# Fitting a nanobody to the strands of a DUF1653 protein

The target was a DUF1653 domain-containing protein from Alphaproteobacteria. Its binding site lay mostly on β-strands, which offered aromatic side chains for packing and exposed backbone for hydrogen bonding.

Target sequence: MSAPVEEMARYRCTGDDGTPLVVVEYRYIFTTEGDAGVRQHPGAAWLSLLNGEPVRYVDADTFEVTSSGEMLRRA

Starting nanobody (VHH): QVQLVESGGGLVQPGGSLRLSCAASGFTFSNYQMNWYRQVPGQGLEWVTSINDIGFPQYADSVKGRFTVSRDNPKSTVSLQMNSLKPEDTGVYYCMAMDLFNPHIPHWGQGTQVTVSS

The two are predicted to dock like this:
């Protein structure tokens, strides 16, 4: 089962040295057709930097770049 | 060969509890975000919960406070504890594995039926 992906949010963050970075949240979007028309349902979320590099949640205010281990805090 | 096998479904009365499990093989489990979806017959899939590779959970609003997702990386399993079950929780529950480096290629299990009825 595959679905389109949409950008849901951007988070302004700071890295280890105070450098501003942006983390983007994506979700699958599922679509169903029914008698009442087309409905969209958000699916699982995932995160990346603007350049596509994967990011993970550590907690609600903290992210980690998966490849480097760099901690990012929401501004 | 990637394989996901769900178990633990069944018939339960409203207000009851069930614990679902998903056993994974064929990939490096600790690198994947694990997800639970459910499907009501005749409707599309509804996302229920996710737990990322390091254990951070997210929940759909409809299940927050009632469901708890967890993972056991040594056993390559993800579990879903479902409490205070309602008839609207009825459906086929699927686990889905998502590689954070390749999120466009999800792997799906075959599903386990949960029926909440008096």
């Amino acid at each position: 089962m595959s679905a389109p992906v949409e950008e849901m949010a951007r988070y302004r963050c700071t890295g280890d040295d105070g450098t501003p970075l942006v983390v983007v949240e994506y979700r699958y979007i599922f679509t169903t057709e029914g008698d009442a028309g087309v409905r969209q349902h958000p699916g699982a979320a995932w995160l990346s930097l603007l350049n596509g590099e994967p990011v993970r949640y550590v907690d609600a205010d903290t992210f980690e770049v998966t490849s480097s281990g760099e901690m990012l805090r929401r501004a | 060969q990637v394989q996901l096998v769900e178990s633990g479904g069944g018939l339960v009365q409203p207000g009851g509890s069930l614990r679902l499990s998903c056993a994974a093989s064929g990939f490096t489990f600790s690198n994947y975000q694990m997800n639970w979806y459910r499907q009501v017959p005749g409707q599309g899939l509804e996302w229920v919960t996710s737990i990322n590779d390091i254990g951070f959970p997210q929940y759909a609003d409809s299940v927050k406070g009632r469901f708890t997702v967890s993972r056991d990386n040594p056993k390559s399993t993800v579990s879903l504890q479902m409490n205070s079950l309602k008839p609207e929780d009825t459906g086929v529950y699927y686990c889905m594995a998502m590689d954070l480096f390749n999120p466009h290629i999800p792997h799906w299990g075959q599903g386990t039926q949960v029926t909440v009825s008096s």

Nothing here was measured; every structure and outcome was computed. Residues were numbered sequentially along each chain, without an antibody scheme. All substitutions were in the binder, and each mutant was compared with its parent, the best design so far.

## CDR3 and the neighbouring loops

I105V shortened a CDR3 residue that only grazed target Y28. The mutant was predicted to perform on a par with the parent, which was retained. Valine grazed the same ring, so the missing methyl group probably contributed little.

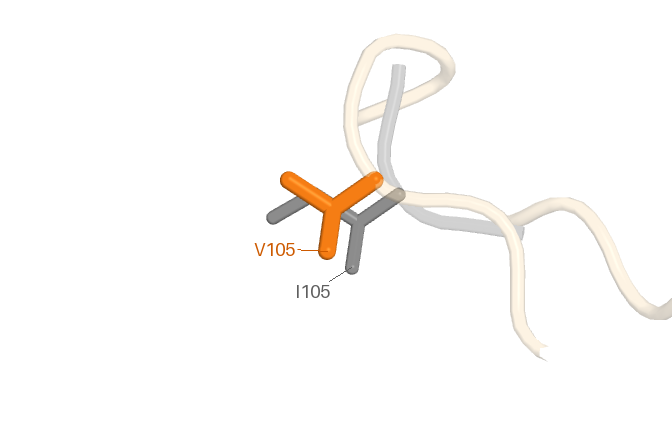
I105V, with the old side chain gray and the new one orange; target residues, blue in other close-ups, were too distant to draw. Dashes in these pictures mark polar contacts in a single prediction; the text follows the consensus of the predictions, so the two can differ.

N35F+H104D changed CDR1 N35, which rested against target A44, and CDR3 H104, which lay on target V5 and W46. Its predicted effect was to reduce binding sharply, and it was discarded. No reliable pose emerged. Crowding by the phenyl ring or a charge beside nonpolar groups could each have been responsible.

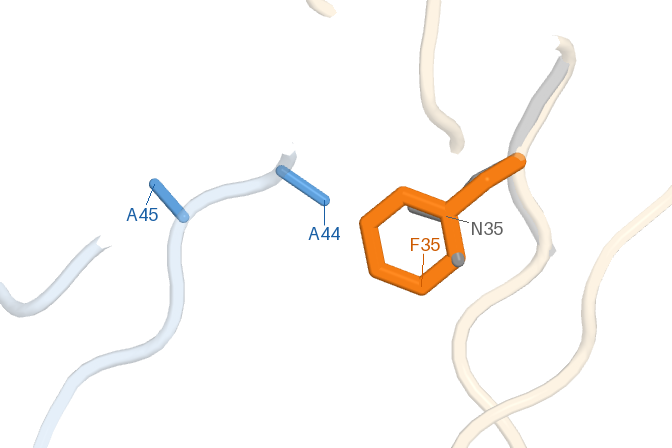
N35F near target A44 and A45, with the mutant laid onto the parent's pose.

F56Y+H104I altered CDR2 F56, which contacted target Y57 and D59, and again replaced the histidine on target V5 and W46. Modelled binding was enhanced, and this mutant became the parent. Y56 kept the old contacts and added target V58, while I104 only brushed target V5, Y28 and W46. Broader CDR2 packing may have helped, as may a less polar residue at 104, but neither substitution was tested alone.

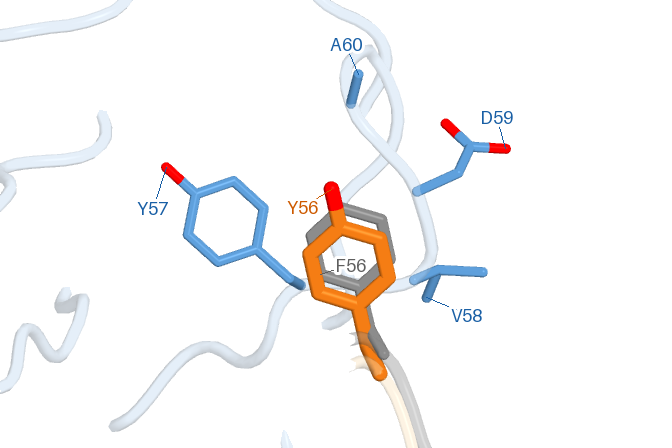
F56Y beside target Y57, V58, D59 and A60.

## CDR3 against target Y28 and W46

P103I replaced a CDR3 proline that sat on target W46 and hydrogen-bonded through its backbone to target Y28. The calculation suggested poorer binding, so proline stayed. Isoleucine preserved both interactions and added packing against Y28, so the contacts did not explain the loss. Proline's rigid ring may have held the loop in a shape suited to binding.

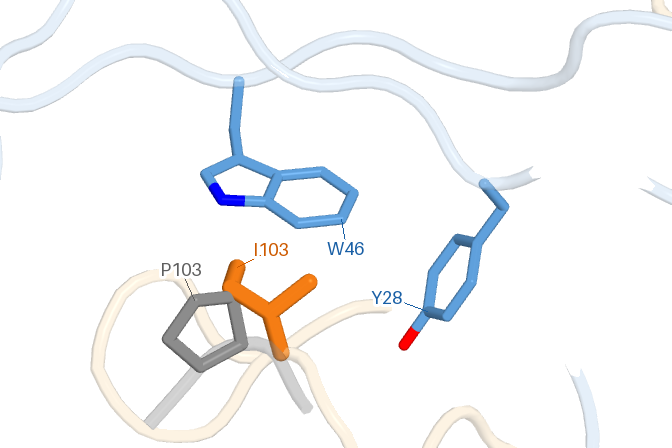
P103I with target Y28 and W46.

M98Y changed a CDR3 methionine that leaned on target W46. Introducing it greatly lowered predicted affinity, and the parent stood. Tyrosine still met W46 and formed a hydrogen bond to the backbone of target A45, while binder F101 shifted from target P54 to T66. The new bond may not have repaid the cost of stripping water from the hydroxyl and fitting it into the interface.

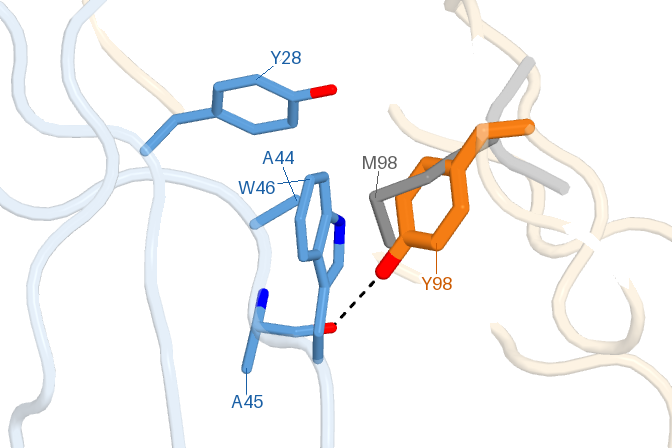
M98Y among target Y28, A44, A45 and W46.

L100I+P106I altered two CDR3 residues: L100 skimmed target W46, P54 and R56, and P106 rested on target Y28. The pair made for an essentially unchanged binder in the prediction and was not kept. I100 lightly touched target P54, R56 and T66, and I106 still covered Y28. Binder M96 lost target Y28 and binder F101 lost target P54, suggesting that these contacts were dispensable or compensated.

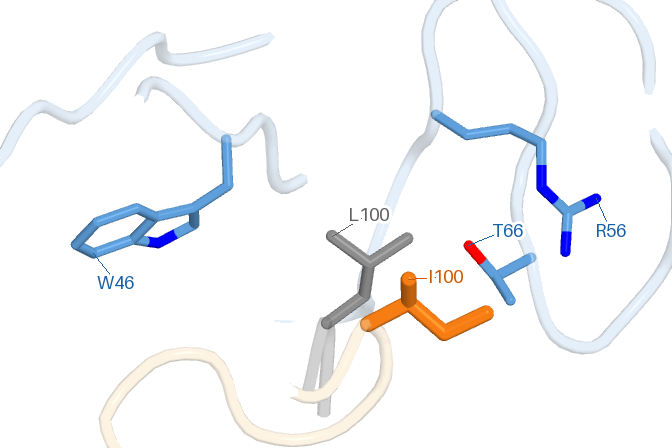
L100I near target W46, R56 and T66.

## The target's Y57 strand and aromatic patch

N52M replaced the CDR2 asparagine that hydrogen-bonded to the backbone of target Y57. This form was predicted to perform far worse than the parent and was dropped. Methionine lay against Y57 without the bond. Binder I54, M96 and F101 lost their packing on target R56, Y28 and P54, respectively, although L100 gained target R56 and F101 gained target T66. Nonpolar contact apparently could not replace an amide paired with the strand's backbone.

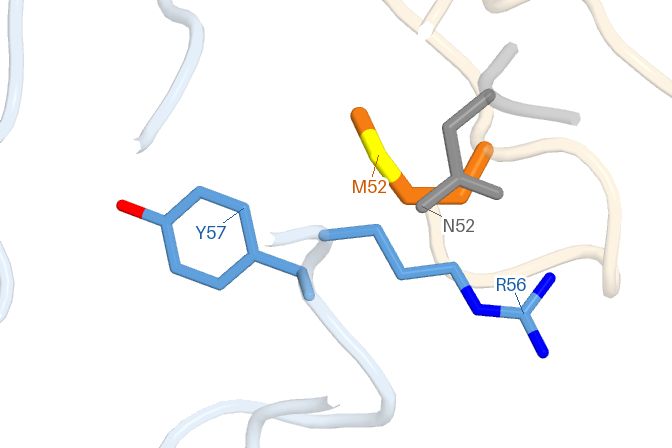
N52M beside target R56 and Y57.

M98P put proline in place of the CDR3 methionine on target W46. Its computed effect was a steep reduction in binding, so the parent remained. Proline made no lasting target contact, and binder F101, P103 and P106 lost their packing against target P54, W46 and Y28, respectively. It probably both left a gap and distorted the loop.

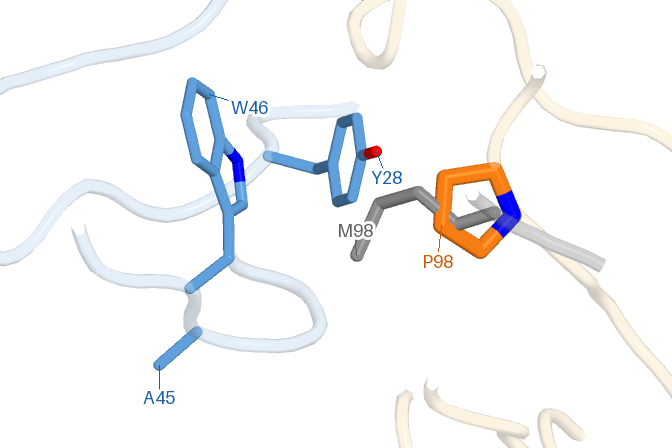
M98P with target Y28, A45 and W46.

Y56M removed the CDR2 ring that spanned target Y57, V58 and D59. Predicted binding was diminished, and tyrosine was kept. Methionine reached only Y57. Binder N52 lost its hydrogen bond, and binder N35 and D53 stopped packing against target A44 and R56. New contacts joined binder I54, L100 and F101 to target Y57, T66 and R56, respectively. This rearrangement suggested that a flat ring seated CDR2 better than a flexible chain did.

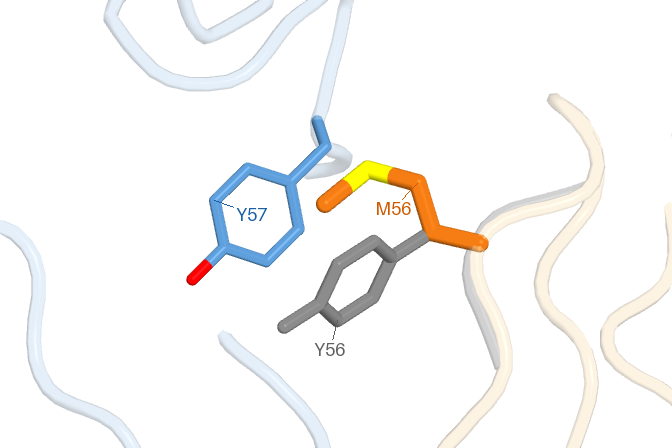
Y56M beside target Y57, with the parent laid onto the mutant's pose.

Y56R+P106R replaced that same tyrosine on target Y57, V58 and D59, together with the CDR3 proline on target Y28. Modelling suggested much poorer binding, and the pair was rejected. The binder could not be placed with confidence. Long, charged side chains may have suited these packing sites badly, despite the nearby acidic target D59, but their separate effects were unknown.

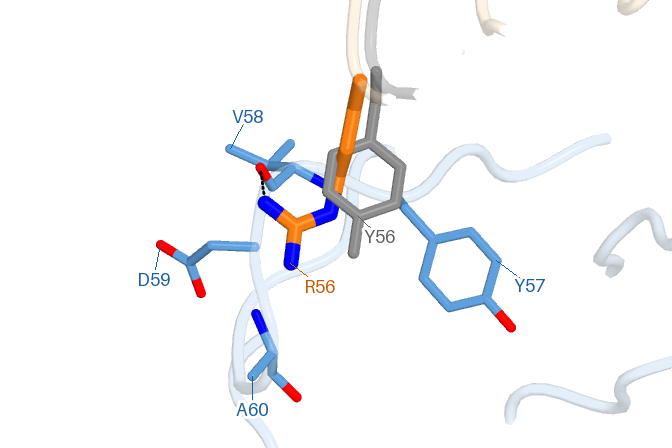
Y56R with target Y57, V58, D59 and A60.

N52E+M98I changed the CDR2 asparagine bonded to target Y57 and the CDR3 methionine against target W46. Introducing both lowered expected affinity severely, and neither was carried forward. The pose was too uncertain to assign contacts. Charged glutamate cannot donate a hydrogen bond as asparagine can, and branched isoleucine has less reach than methionine; either difference might have mattered.

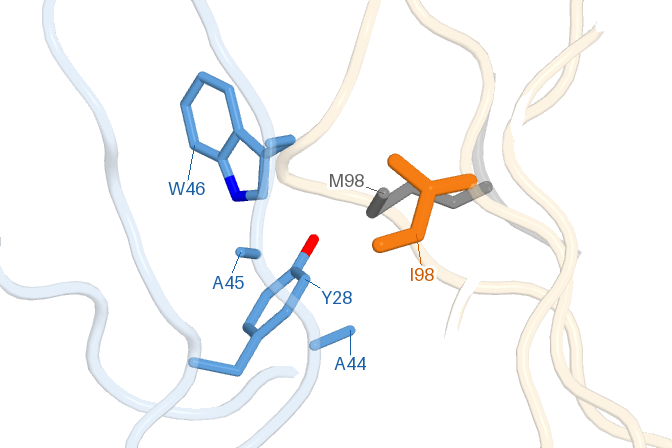
M98I among target Y28, A44, A45 and W46.

P103W returned to the CDR3 proline that touched target W46 and bonded through its backbone to target Y28. It made for a worse predicted binder and was set aside. Tryptophan kept the W46 contact, but the hydrogen bond disappeared, as did the packing of binder M96 on Y28. Together with P103I, this suggested that loop geometry mattered more here than added hydrophobic surface.

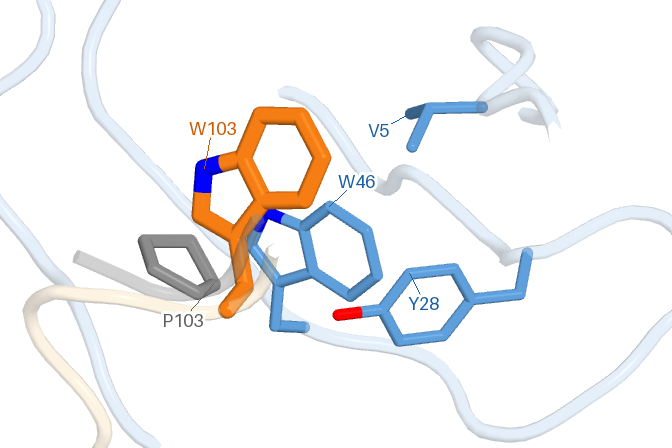
P103W near target V5, Y28 and W46.

## CDR3 across target P54, T66 and W46

F101G removed the CDR3 side chain that lay on target P54. The glycine form was predicted to outperform the parent and took its place. G101 scarcely reached P54, and no new contact accounted for the gain. Glycine's backbone freedom may have eased the loop, or phenylalanine may have been awkwardly placed.

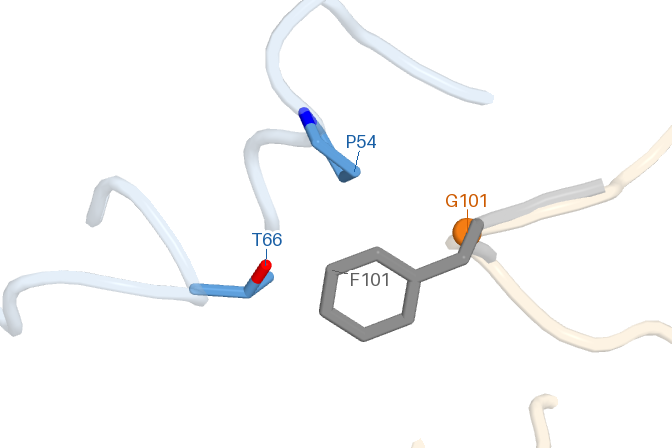
F101G beside target P54 and T66.

N52H+G101S changed the CDR2 asparagine bonded to the backbone of target Y57 and the glycine skimming target P54. The modelled effect was to reduce binding, and the parent was retained. Histidine contacted Y57 without the hydrogen bond, while serine still only skimmed P54. Binder Y56 and L100 gained target A60 and R56, and binder N35 lost target A44. The missing bond was a plausible cause, as with N52M, though serine could have contributed.

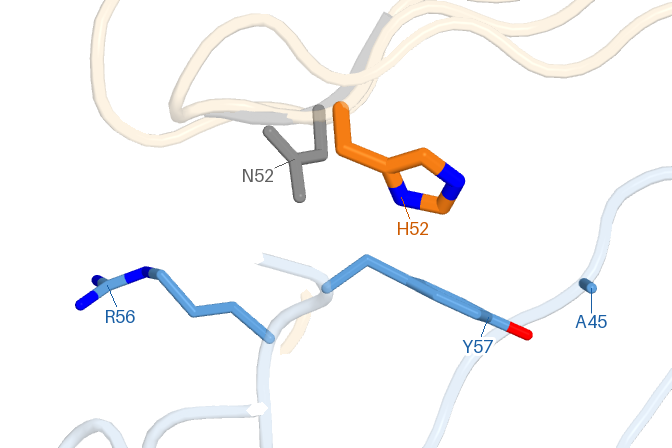
N52H with target A45, R56 and Y57.

G101Y restored a ring where glycine made only glancing contact with target P54. Predicted binding was roughly preserved, and glycine stayed. Tyrosine packed against target P54 and T66 and hydrogen-bonded to T66, yet brought no clear benefit. Bulk alone therefore could not explain why glycine had beaten phenylalanine. Perhaps a ring carried a cost here that tyrosine's extra interactions offset.

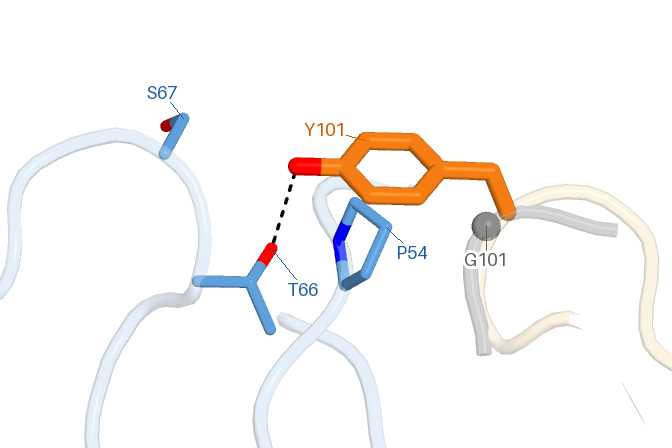
G101Y near target P54, T66 and S67.

M98F exchanged the CDR3 methionine on target W46 for phenylalanine. The calculation suggested better binding, and the mutant was adopted. F98 contacted target Y28, A44 and W46, and binder I104 settled against W46. A nonpolar ring seemed to fill this aromatic patch well. The contrast with M98Y pointed to the hydroxyl as the liability, although the two parents also differed at position 101.

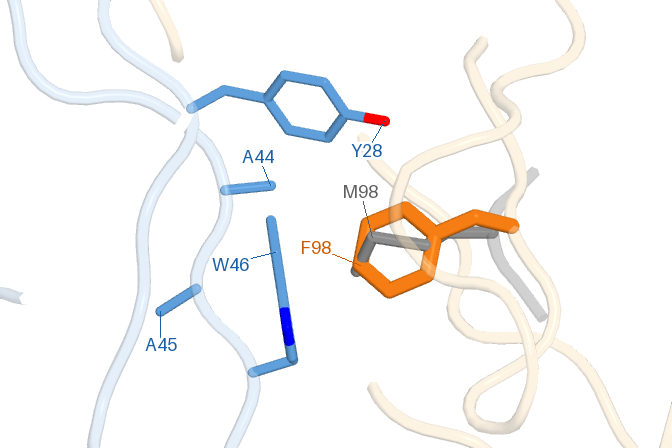
M98F among target Y28, A44, A45 and W46.

## The whole interface

The best design overall carried F56Y+M98F+F101G+H104I. It was predicted to bind far better than the starting nanobody, with a confidently modelled interface.

Final sequence: QVQLVESGGGLVQPGGSLRLSCAASGFTFSNYQMNWYRQVPGQGLEWVTSINDIGYPQYADSVKGRFTVSRDNPKSTVSLQMNSLKPEDTGVYYCMAFDLGNPIIPHWGQGTQVTVSS

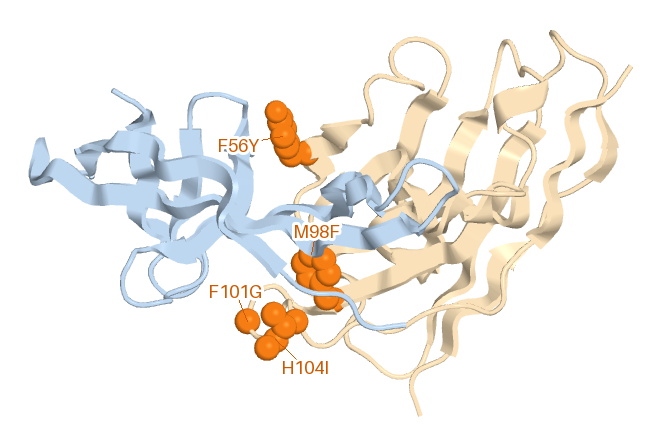
The final complex, with the target pale blue, the binder pale orange and side chains that differ from the start as orange spheres.

The predictions favored a binder that covered the target's Y28 and W46 with nonpolar CDR3 residues: phenylalanine at 98 and proline at 103, accompanied by M96, I104 and P106. Along the target's Y57 strand, they favored asparagine at binder position 52 for its bond to the backbone and an aromatic ring at 56, with tyrosine in the best design.

Other contacts persisted but were never tested by substitution. Binder D53 formed a salt bridge with target R56, binder Q33 and Y37 bonded to the backbone of target A45 and A44, and framework Y37, W47 and W108 together covered target M1, F30, G43 and A44.

Binder positions 100, 105 and 106 tolerated the nonpolar exchanges tried, and at 101 glycine was favored over phenylalanine, with tyrosine about as good as glycine. The predictions argued against tyrosine or proline at 98, replacing N52 or P103, and removing the ring at 56. New charges at the interface also warranted caution, although they were tried only in double mutants.